The target was DprA-like DNA processing chain A, from unclassified Caudoviricetes.

Target sequence: MTAQLAETPVGFDLNQPFYRVIVTGSRDWLEAPSVWRPLDALLQHYGRIAVVHGLCPDGADAHAETWLQRNAGPRVRPGRFPADWPRYKGRAGFIRNGVMVRSGADLVLAFANPCSRRRPWCPPGKHPSHGTADCVAQAREAGIPIKFSPEGMSW

Starting nanobody, numbered sequentially along the chain: QVQLVESGGGSVQAGGSLRLSCAASGSTSSVYVMGWFRQAPGKEREGVAALLTGDRITYYANSVKGRFTVSLDNAKNTVYLQMNSLKPEDTALYYCAAKTTGNTRVSEEREYSYWGQGTQVTVSA

A model of the two together, with the target as the first chain:
């Protein structure tokens, strides 16, 4: 049975939190500016933001990581949640998404490849959009608003 | 439905310590945040500390940071508030609260759906 207790991080200021946004999306999402523009806008609007992602080496996660490195400073906090594939195997992505959502978030930015959405019988477990769909589903359960890219796309 | 029962309040001299407990029961899997609030006589209730149940991220009011520690024991469904180096200004009725949404508005009372009845902490000079 997996332990549910994790090491407690250093406490944050209760009355001056960072606006937290989860970036999730397909590993084949190539257009980095589409990820960067909303992050720039959030930073401008809120002044201090945390950008949370699953630390995938490609796609939306990679673009969010590049943005974090380019915007490093006291007004930007990274939240990196890599999946533990050796420990959890095929469930690793699902478990990681749960941990990521339960770390708290004020918005999810979902970067879904339209081709992935158009083929609902794609092989399970290997399709990049399944990870994004899972993250979105868990965020909805937690009452966290979601914004999709492209705009207007609905799941 | 979630039920919360606080305990551990009492009287202590300044500089002393107390540990508050908040035992949770019911639909606890639906709880994303556990918060501690306090209300001193003649003042509005204010947030003290909060803990996100999934990742154990913690938040503290500036007035208690470094002195108070919030923690969670999942096996007992119990949240603790360890209060050290207590000051007379910490005298208040302390409430435990549970939030069933996962956003970071952890200081806003209206975000919390379930509340305990409170436990009194009195710190004498």
């Amino acid at each position: 049975m997996t332990a549910q207790l994790a090491e407690t991080p250093v406490g944050f200021d209760l009355n001056q939190p960072f606006y937290r946004v989860i970036v999730t999306g397909s590993r084949d999402w190539l257009e980095a500016p589409s990820v960067w523009r909303p992050l720039d806008a959030l930073l401008q609007h809120y002044g201090r933001i945390a950008v949370v992602h699953g630390l995938c080496p490609d796609g939306a996660d990679a673009h969010a990581e590049t943005w974090l490195q380019r915007n490093a400073g006291p007004r930007v906090r990274p939240g990196r949640f890599p999946a533990d594939w050796p420990r959890y195997k095929g469930r690793a992505g699902f478990i990681r998404n749960g941990v990521m959502v339960r770390s708290g978030a004020d918005l999810v930015l979902a970067f879904a490849n339209p081709c992935s959405r158009r083929r609902p019988w794609c092989p399970p477990g290997k399709h990049p959009s399944h990870g994004t769909a899972d993250c979105v589903a868990q965020a909805r359960e937690a009452g966290i608003p979601i914004k999709f890219s492209p705009e207007g796309m609905s799941w | 439905q979630v039920q919360l029962v606080e305990s551990g309040g009492g009287s202590v001299q300044a500089g002393g310590s107390l540990r508050l407990s908040c035992a949770a029961s019911g639909s606890t899997s639906s709880v994303y945040v556990m918060g501690w609030f306090r209300q001193a006589p003649g003042k509005e209730r204010e947030g003290v500390a909060a803990l996100l149940t999934g990742d154990r991220i913690t938040y503290y009011a500036n007035s208690v940071k470094g002195r108070f520690t919030v923690s969670l024991d999942n096996a007992k469904n119990t949240v603790y508030l360890q209060m050290n180096s207590l000051k007379p200004e910490d005298t208040a009725l302390y409430y435990c609260a549970a939030k069933t949404t996962g956003n970071t508005r952890v200081s806003e009372e209206r975000e919390y759906s379930y509340w305990g009845q409170g436990t009194q902490v009195t710190v004498s000079a």

All structures and changes in binding described here were computed, and none was measured.

## Mutant 1: R56G

R56G was predicted to be neutral, and the starting design remained the baseline. Neither arginine nor glycine at this CDR2 position made lasting contact with the target. The binder's Val106 stopped packing against target Leu14, at no evident cost.

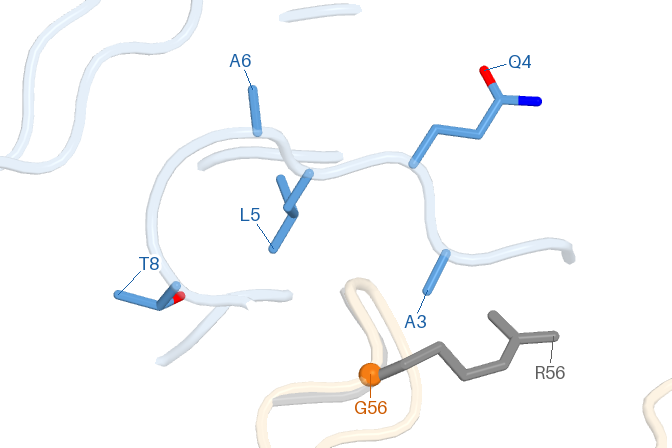
R56G near target Gln4, Leu5 and Ala6, with the old side chain in gray, the new one in orange and target residues in blue. Throughout, dashed lines are the polar contacts of just the one model drawn; the text follows the consensus of the predictions, so the two can differ.

## Mutant 2: S30R+I57L

S30R+I57L ranked better and became the baseline. In CDR1, Ser30 had made no persistent contact, whereas the long, positively charged Arg30 reached Glu141 on a target helix, adding packing, a salt bridge and a hydrogen bond to its backbone. In CDR2, Leu57 lay against target Phe12 and Ser103, as isoleucine had. The Val106 contact again disappeared. The new charge pair was a plausible source of the gain, but neither replacement was tested alone.

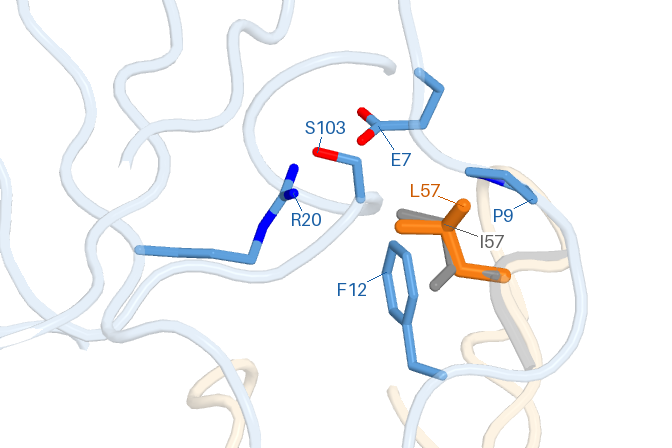
I57L with target Phe12, Arg20 and Ser103.

## Mutant 3: T104D

T104D was predicted to be strongly deleterious and was discarded. Thr104, in CDR3, had packed against target Arg20 and Asp106, hydrogen-bonding to the latter through both its backbone and its side chain. The mutant could not be placed reliably on the target, so its contacts were unknown. A carboxylate beside Asp106 would probably be repelled, even with Arg20 nearby.

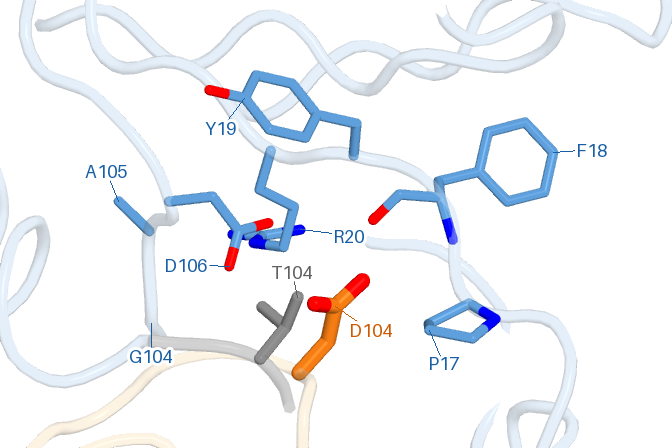
T104D laid onto the baseline's pose, near target Arg20 and Asp106.

## Mutant 4: G102N

G102N ranked far worse, leaving the baseline unchanged. Gly102, in CDR3, had formed main-chain hydrogen bonds with target Ala105 and Ala142. Asparagine kept these, bonded to the backbone of target Val101 and Arg102, and packed against target Gly104. The binder's Asn103 and Val106 also gained contacts, but Ser29 and Tyr32 in CDR1 lost theirs with target Arg102. Fitting a side chain here may have pushed CDR1 away from that helix.

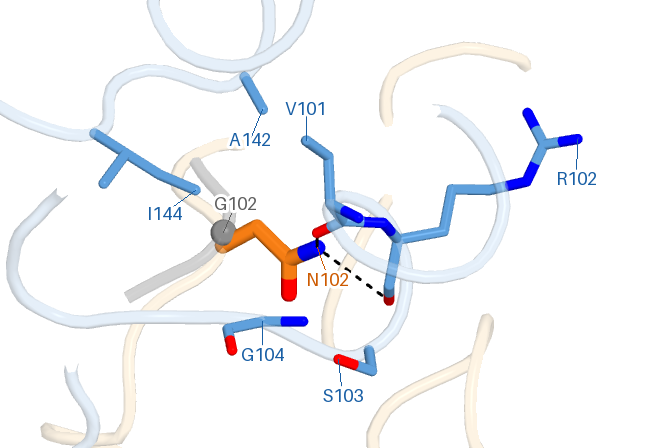
G102N with target Val101, Arg102, Gly104 and Ala142.

## Mutant 5: T58Y+N103L

T58Y+N103L was expected to be a much weaker binder and was not kept. Thr58, in CDR2, had paired main chain to main chain with Phe12 on a target strand, while Asn103, in CDR3, had only grazed target Ala105 and Asp106. No dependable model of the complex emerged. Either a bulky ring at the strand pairing or a hydrophobic group near Asp106 could have been responsible.

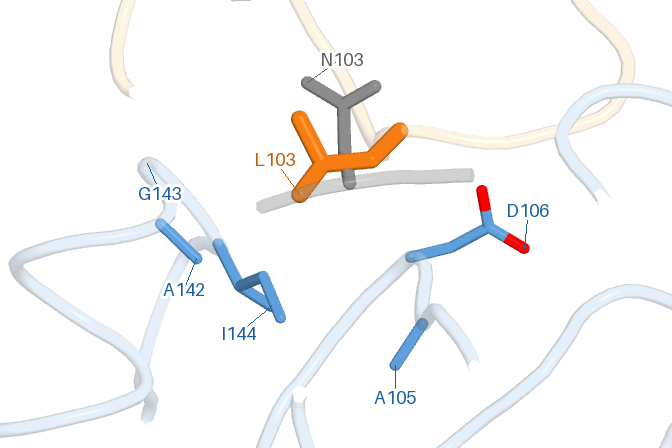
N103L near target Ala105, Asp106 and Ala142.

## Mutant 6: T104N

T104N was expected to reduce affinity sharply, and threonine was retained. Asn104 still packed against target Arg20 and bonded to Asp106 through its own backbone, but lost the side-chain bond and packing with Asp106, bonding instead to the backbone of target Phe18. Framework Lys65 also lost its bond to target Gly11, while the binder's Val106 regained Leu14. Polarity alone evidently could not substitute for threonine's short, precisely placed hydroxyl.

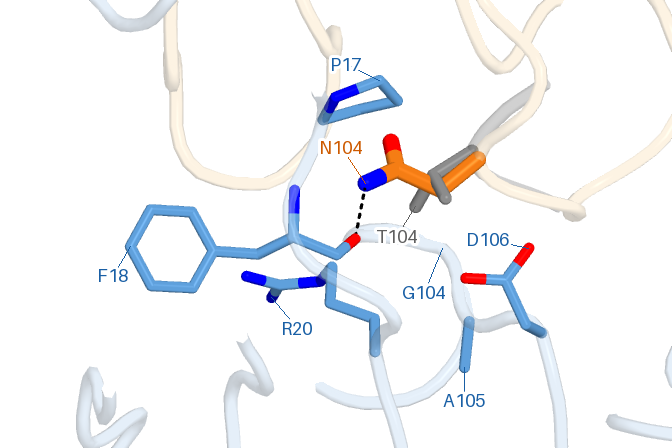
T104N with target Phe18, Arg20 and Asp106.

## Mutant 7: G102M

G102M ranked far below the baseline and was dropped. The binding mode became uncertain, leaving the fate of the main-chain bonds to target Ala105 and Ala142 unknown. With both a polar and a hydrophobic side chain disfavored, the likely constraint was limited space or a backbone conformation suited to glycine.

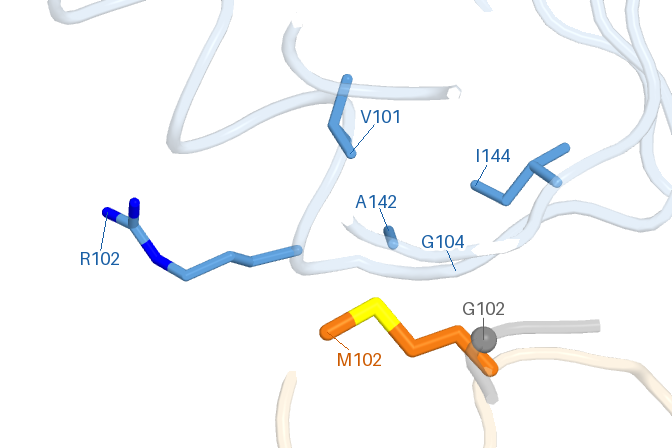
G102M near target Arg102, Gly104 and Ala142.

## Mutant 8: L52Q+G54E

L52Q+G54E was predicted to be deleterious and was not adopted. In CDR2, Gln52 exchanged leucine's packing on target Ser103 for a hydrogen bond to that residue's backbone. Glu54 packed against target Val99 and Arg102 and formed a salt bridge with the arginine, which glycine had scarcely reached. The added polar contacts may not have repaid the cost of shedding water, losing leucine's packing or constraining the loop.

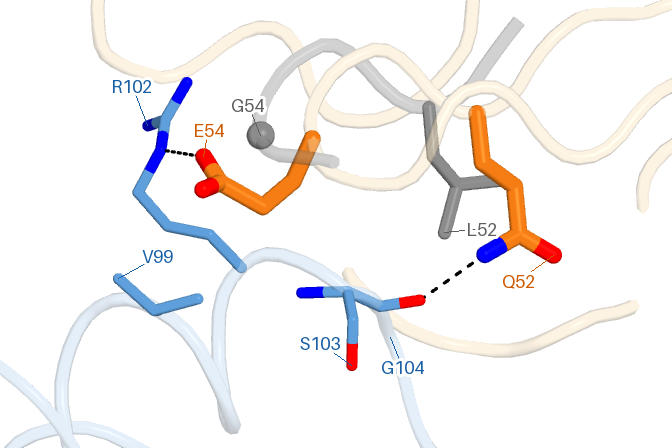
G54E+L52Q with target Val99, Arg102 and Ser103.

## Mutant 9: V31I+L52R+L57T

V31I+L52R+L57T was expected to enhance affinity, and all three replacements entered the baseline. Ile31, in CDR1, kept valine's backbone bond to target Arg102, although the binder's Ser29 lost its own. Arg52 packed against target Ser103 and Gly104 and bonded to the Ser103 backbone, its long side chain supplying both nonpolar surface and a hydrogen-bond donor. The smaller Thr57 gave up leucine's contacts with target Phe12 and Ser103. Broader coverage from position 52 may have helped, though the contributions were not separated.

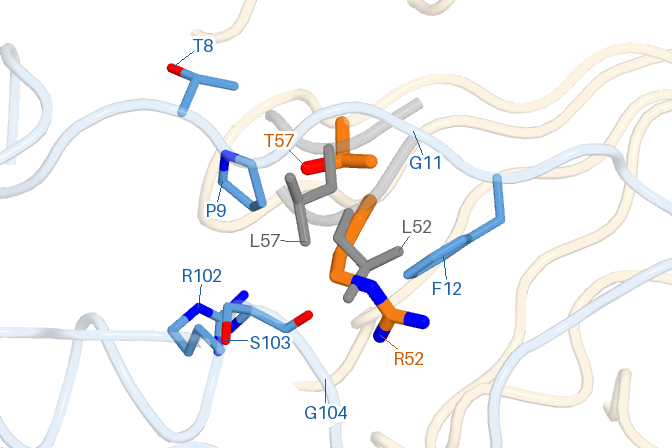
L52R+L57T with target Phe12, Ser103 and Gly104.

## Mutant 10: G54K+Y59I+N103S

G54K+Y59I+N103S ranked far worse and was set aside. Tyr59, in CDR2, had rested on target Phe12 and Leu14, whereas the binder's Gly54 and Asn103 had made only marginal contact. The mutant's position on the target was unresolved. Removing the aromatic ring from a hydrophobic patch and placing lysine near target Arg102 were both plausible liabilities.

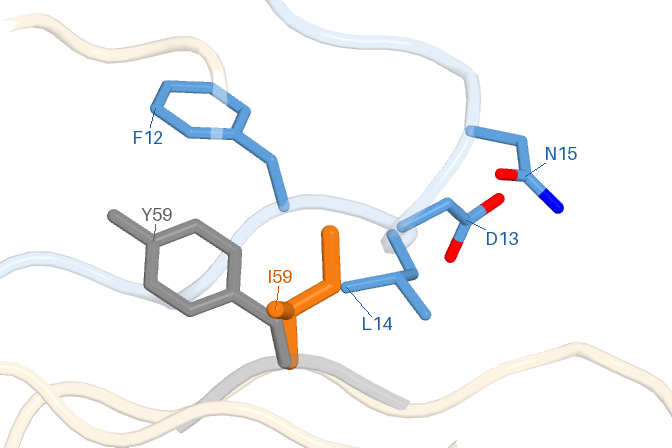
Y59I laid onto the baseline's pose, near target Phe12 and Leu14.

## Mutant 11: G54L

G54L was expected to be a weaker binder, so glycine stayed. Leu54 gained packing against target Arg102, but the binder's Arg52 lost contact with target Gly104, and its Asp55 with target Ser103. A side chain here appeared to unsettle the neighboring CDR2 residues, consistent with the poorer ranks of the mutants carrying glutamate or lysine.

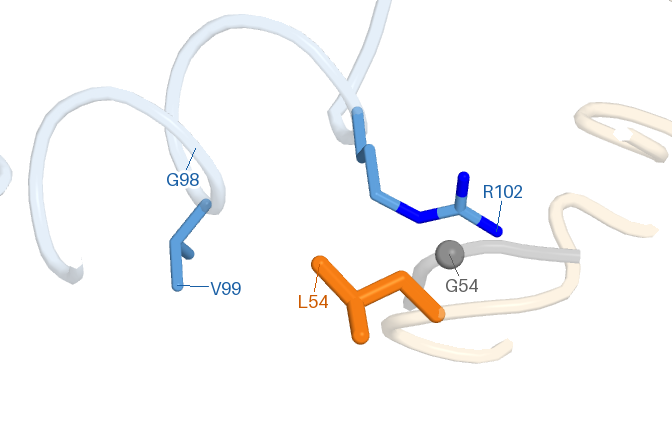
G54L with target Val99 and Arg102.

## Mutant 12: T104V

For T104V, the predicted effect was strongly deleterious, and the baseline stood. Valine resembles threonine in shape, and it preserved the packing on target Arg20 and Asp106 and the backbone bond to Asp106. The side-chain hydrogen bond was lost, as was a bond from the binder's Thr53 to target Arg102. This comparison most directly implicated the hydroxyl as the essential feature of Thr104.

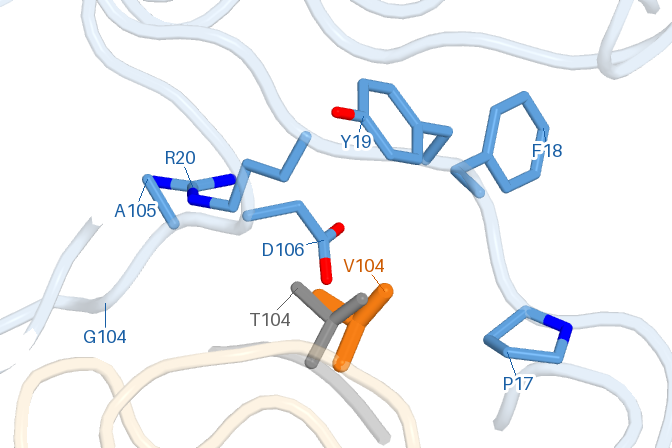
T104V with target Arg20, Ala105 and Asp106.

## Mutant 13: D55S

D55S ranked about level with the baseline and was not carried forward. Serine at this CDR2 position packed against target Ser103 as aspartate had, although the binder's Arg52 lost contact with target Gly104. The negative charge therefore seemed dispensable.

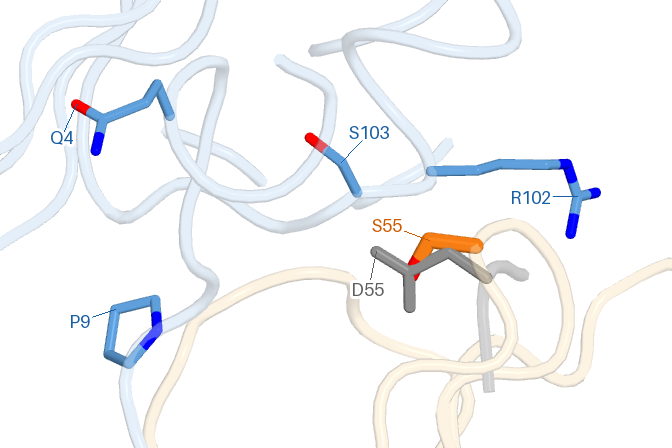
D55S near target Arg102 and Ser103.

## Mutant 14: R52F

R52F was predicted to be beneficial and became the baseline. Phenylalanine gave up arginine's hydrogen bond to the target Ser103 backbone but packed across Arg102, Ser103 and Gly104, where the target helix gives way to a loop. The binder's Ser29 also recovered its backbone bond to Arg102. A flat ring probably covered this surface better, and it removed a positive charge from beside the target's arginine.

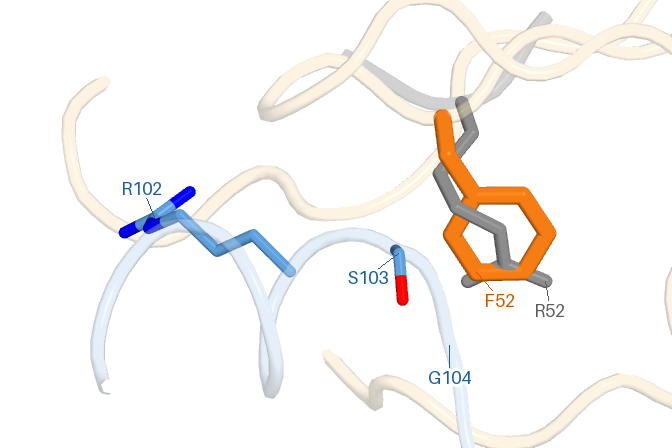
R52F with target Arg102, Ser103 and Gly104.

## Mutant 15: D55S+G102K

D55S+G102K was expected to reduce affinity greatly and was discarded. The baseline's contacts, from Asp55 to target Ser103 and from Gly102 to target Ala105 and Ala142, could not be followed because the modelled complex was unreliable. Since D55S alone had been neutral on the previous baseline, lysine was the likelier cause, in keeping with the other replacements of Gly102.

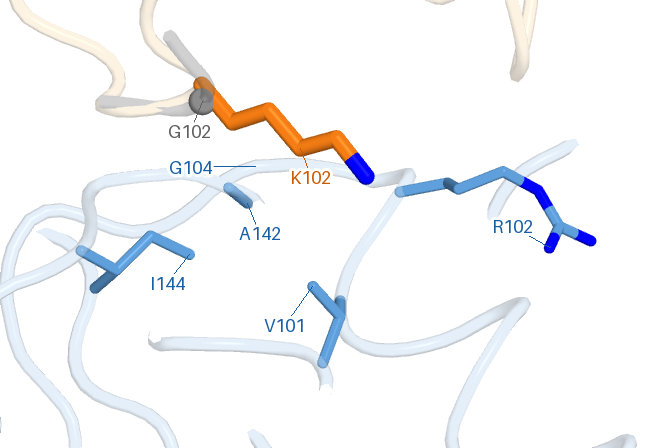
G102K near target Arg102, Gly104 and Ala142.

## Mutant 16: R30I+R105H

R30I+R105H left the ranking essentially unchanged, and both arginines were kept. Ile30 lost the packing and salt bridge with target Glu141, while His105, in CDR3, only brushed target Asp106, as arginine had. Unless histidine compensated, the salt bridge contributed little on this baseline, which cautioned against crediting it with the gain in mutant 2.

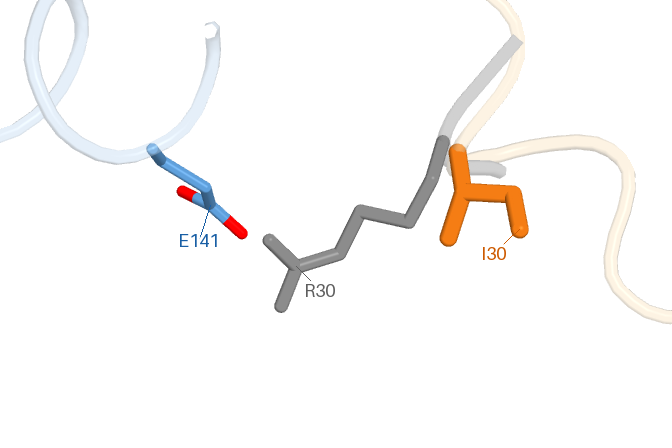
R30I near target Glu141.

## Mutant 17: Y32K+G102N+T104L

Y32K+G102N+T104L ranked far worse and was not retained. No trustworthy arrangement of the complex was obtained. Tyr32, in CDR1, had packed against target Arg102 and Ala142, and lysine would bring a like charge toward that arginine. However, G102N alone had already been strongly disfavored, and Leu104 lacked the hydroxyl that bonded to target Asp106, so the effect of Y32K could not be judged.

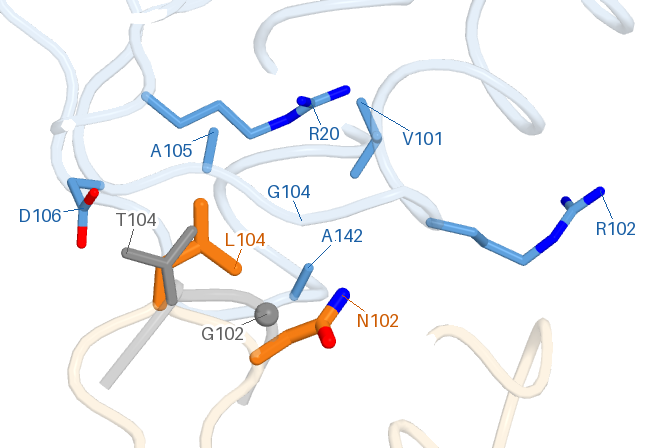
T104L+G102N near target Arg20, Arg102, Asp106 and Ala142.

## Mutant 18: S29R+F52W

S29R+F52W was expected to be a far weaker binder, and the baseline was kept. Arg29, in CDR1, preserved the backbone bond to target Arg102, and Trp52 covered the same three target residues as phenylalanine. The binder's Thr104 gained packing on target Ala105, while Thr57 lost a contact with target Phe12 that was present in this baseline. These small shifts did not explain so large a drop. Crowding by the larger ring or repulsion between the arginines was possible.

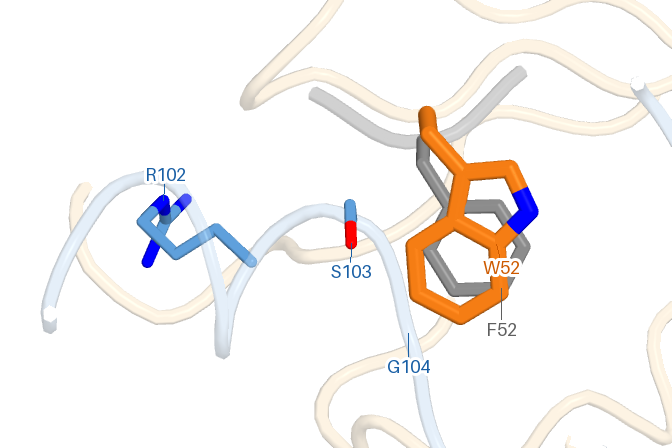
F52W with target Arg102, Ser103 and Gly104.

## Final design and target preferences

The best design was mutant 14, which carried S30R+V31I+L52F+I57T relative to the starting nanobody. It ranked far better than the start, and its interface was predicted with confidence.

Final sequence: QVQLVESGGGSVQAGGSLRLSCAASGSTSRIYVMGWFRQAPGKEREGVAALFTGDRTTYYANSVKGRFTVSLDNAKNTVYLQMNSLKPEDTALYYCAAKTTGNTRVSEEREYSYWGQGTQVTVSA

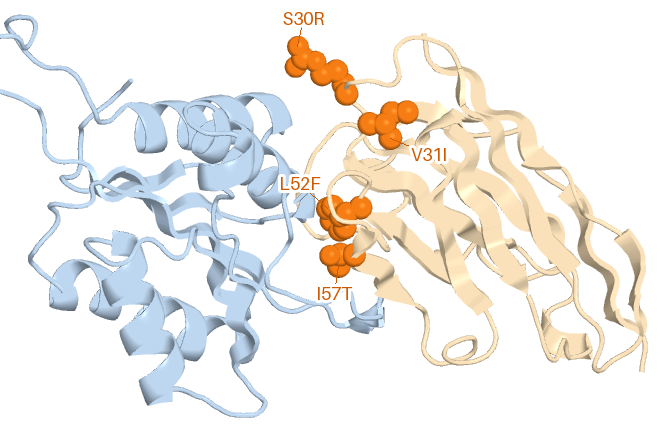
The final complex, with the target in pale blue, the binder in pale orange and side chains that differ from the start as orange spheres.

The predictions favored a binder that preserved two CDR3 residues. Position 102 called for glycine, whose main chain bonded to target Ala105 and Ala142. Position 104 called for threonine, which packed against target Arg20 and offered a hydroxyl to Asp106. Every mutant that altered either position ranked far worse.

Around target Arg102, Ser103 and Gly104, the predictions favored phenylalanine at binder position 52 and glycine at 54, alongside packing from Tyr32 and backbone bonds from positions 29 and 31. Along target Gly11 to Leu14, the modelled interface rested on main-chain pairing by binder Thr58 and Tyr60, packing by Tyr59 and hydrogen bonds from framework Asn62 and Lys65, although none of these was varied alone. Binder positions 30, 55, 56 and 105 appeared more tolerant.

The changes to avoid were side chains at binder positions 102 and 54, loss of the Thr104 hydroxyl and, less certainly, a larger ring at 52 or added positive charge near target Arg102. Extra hydrogen bonds and salt bridges did not reliably improve predicted binding, particularly when existing contacts were lost in exchange.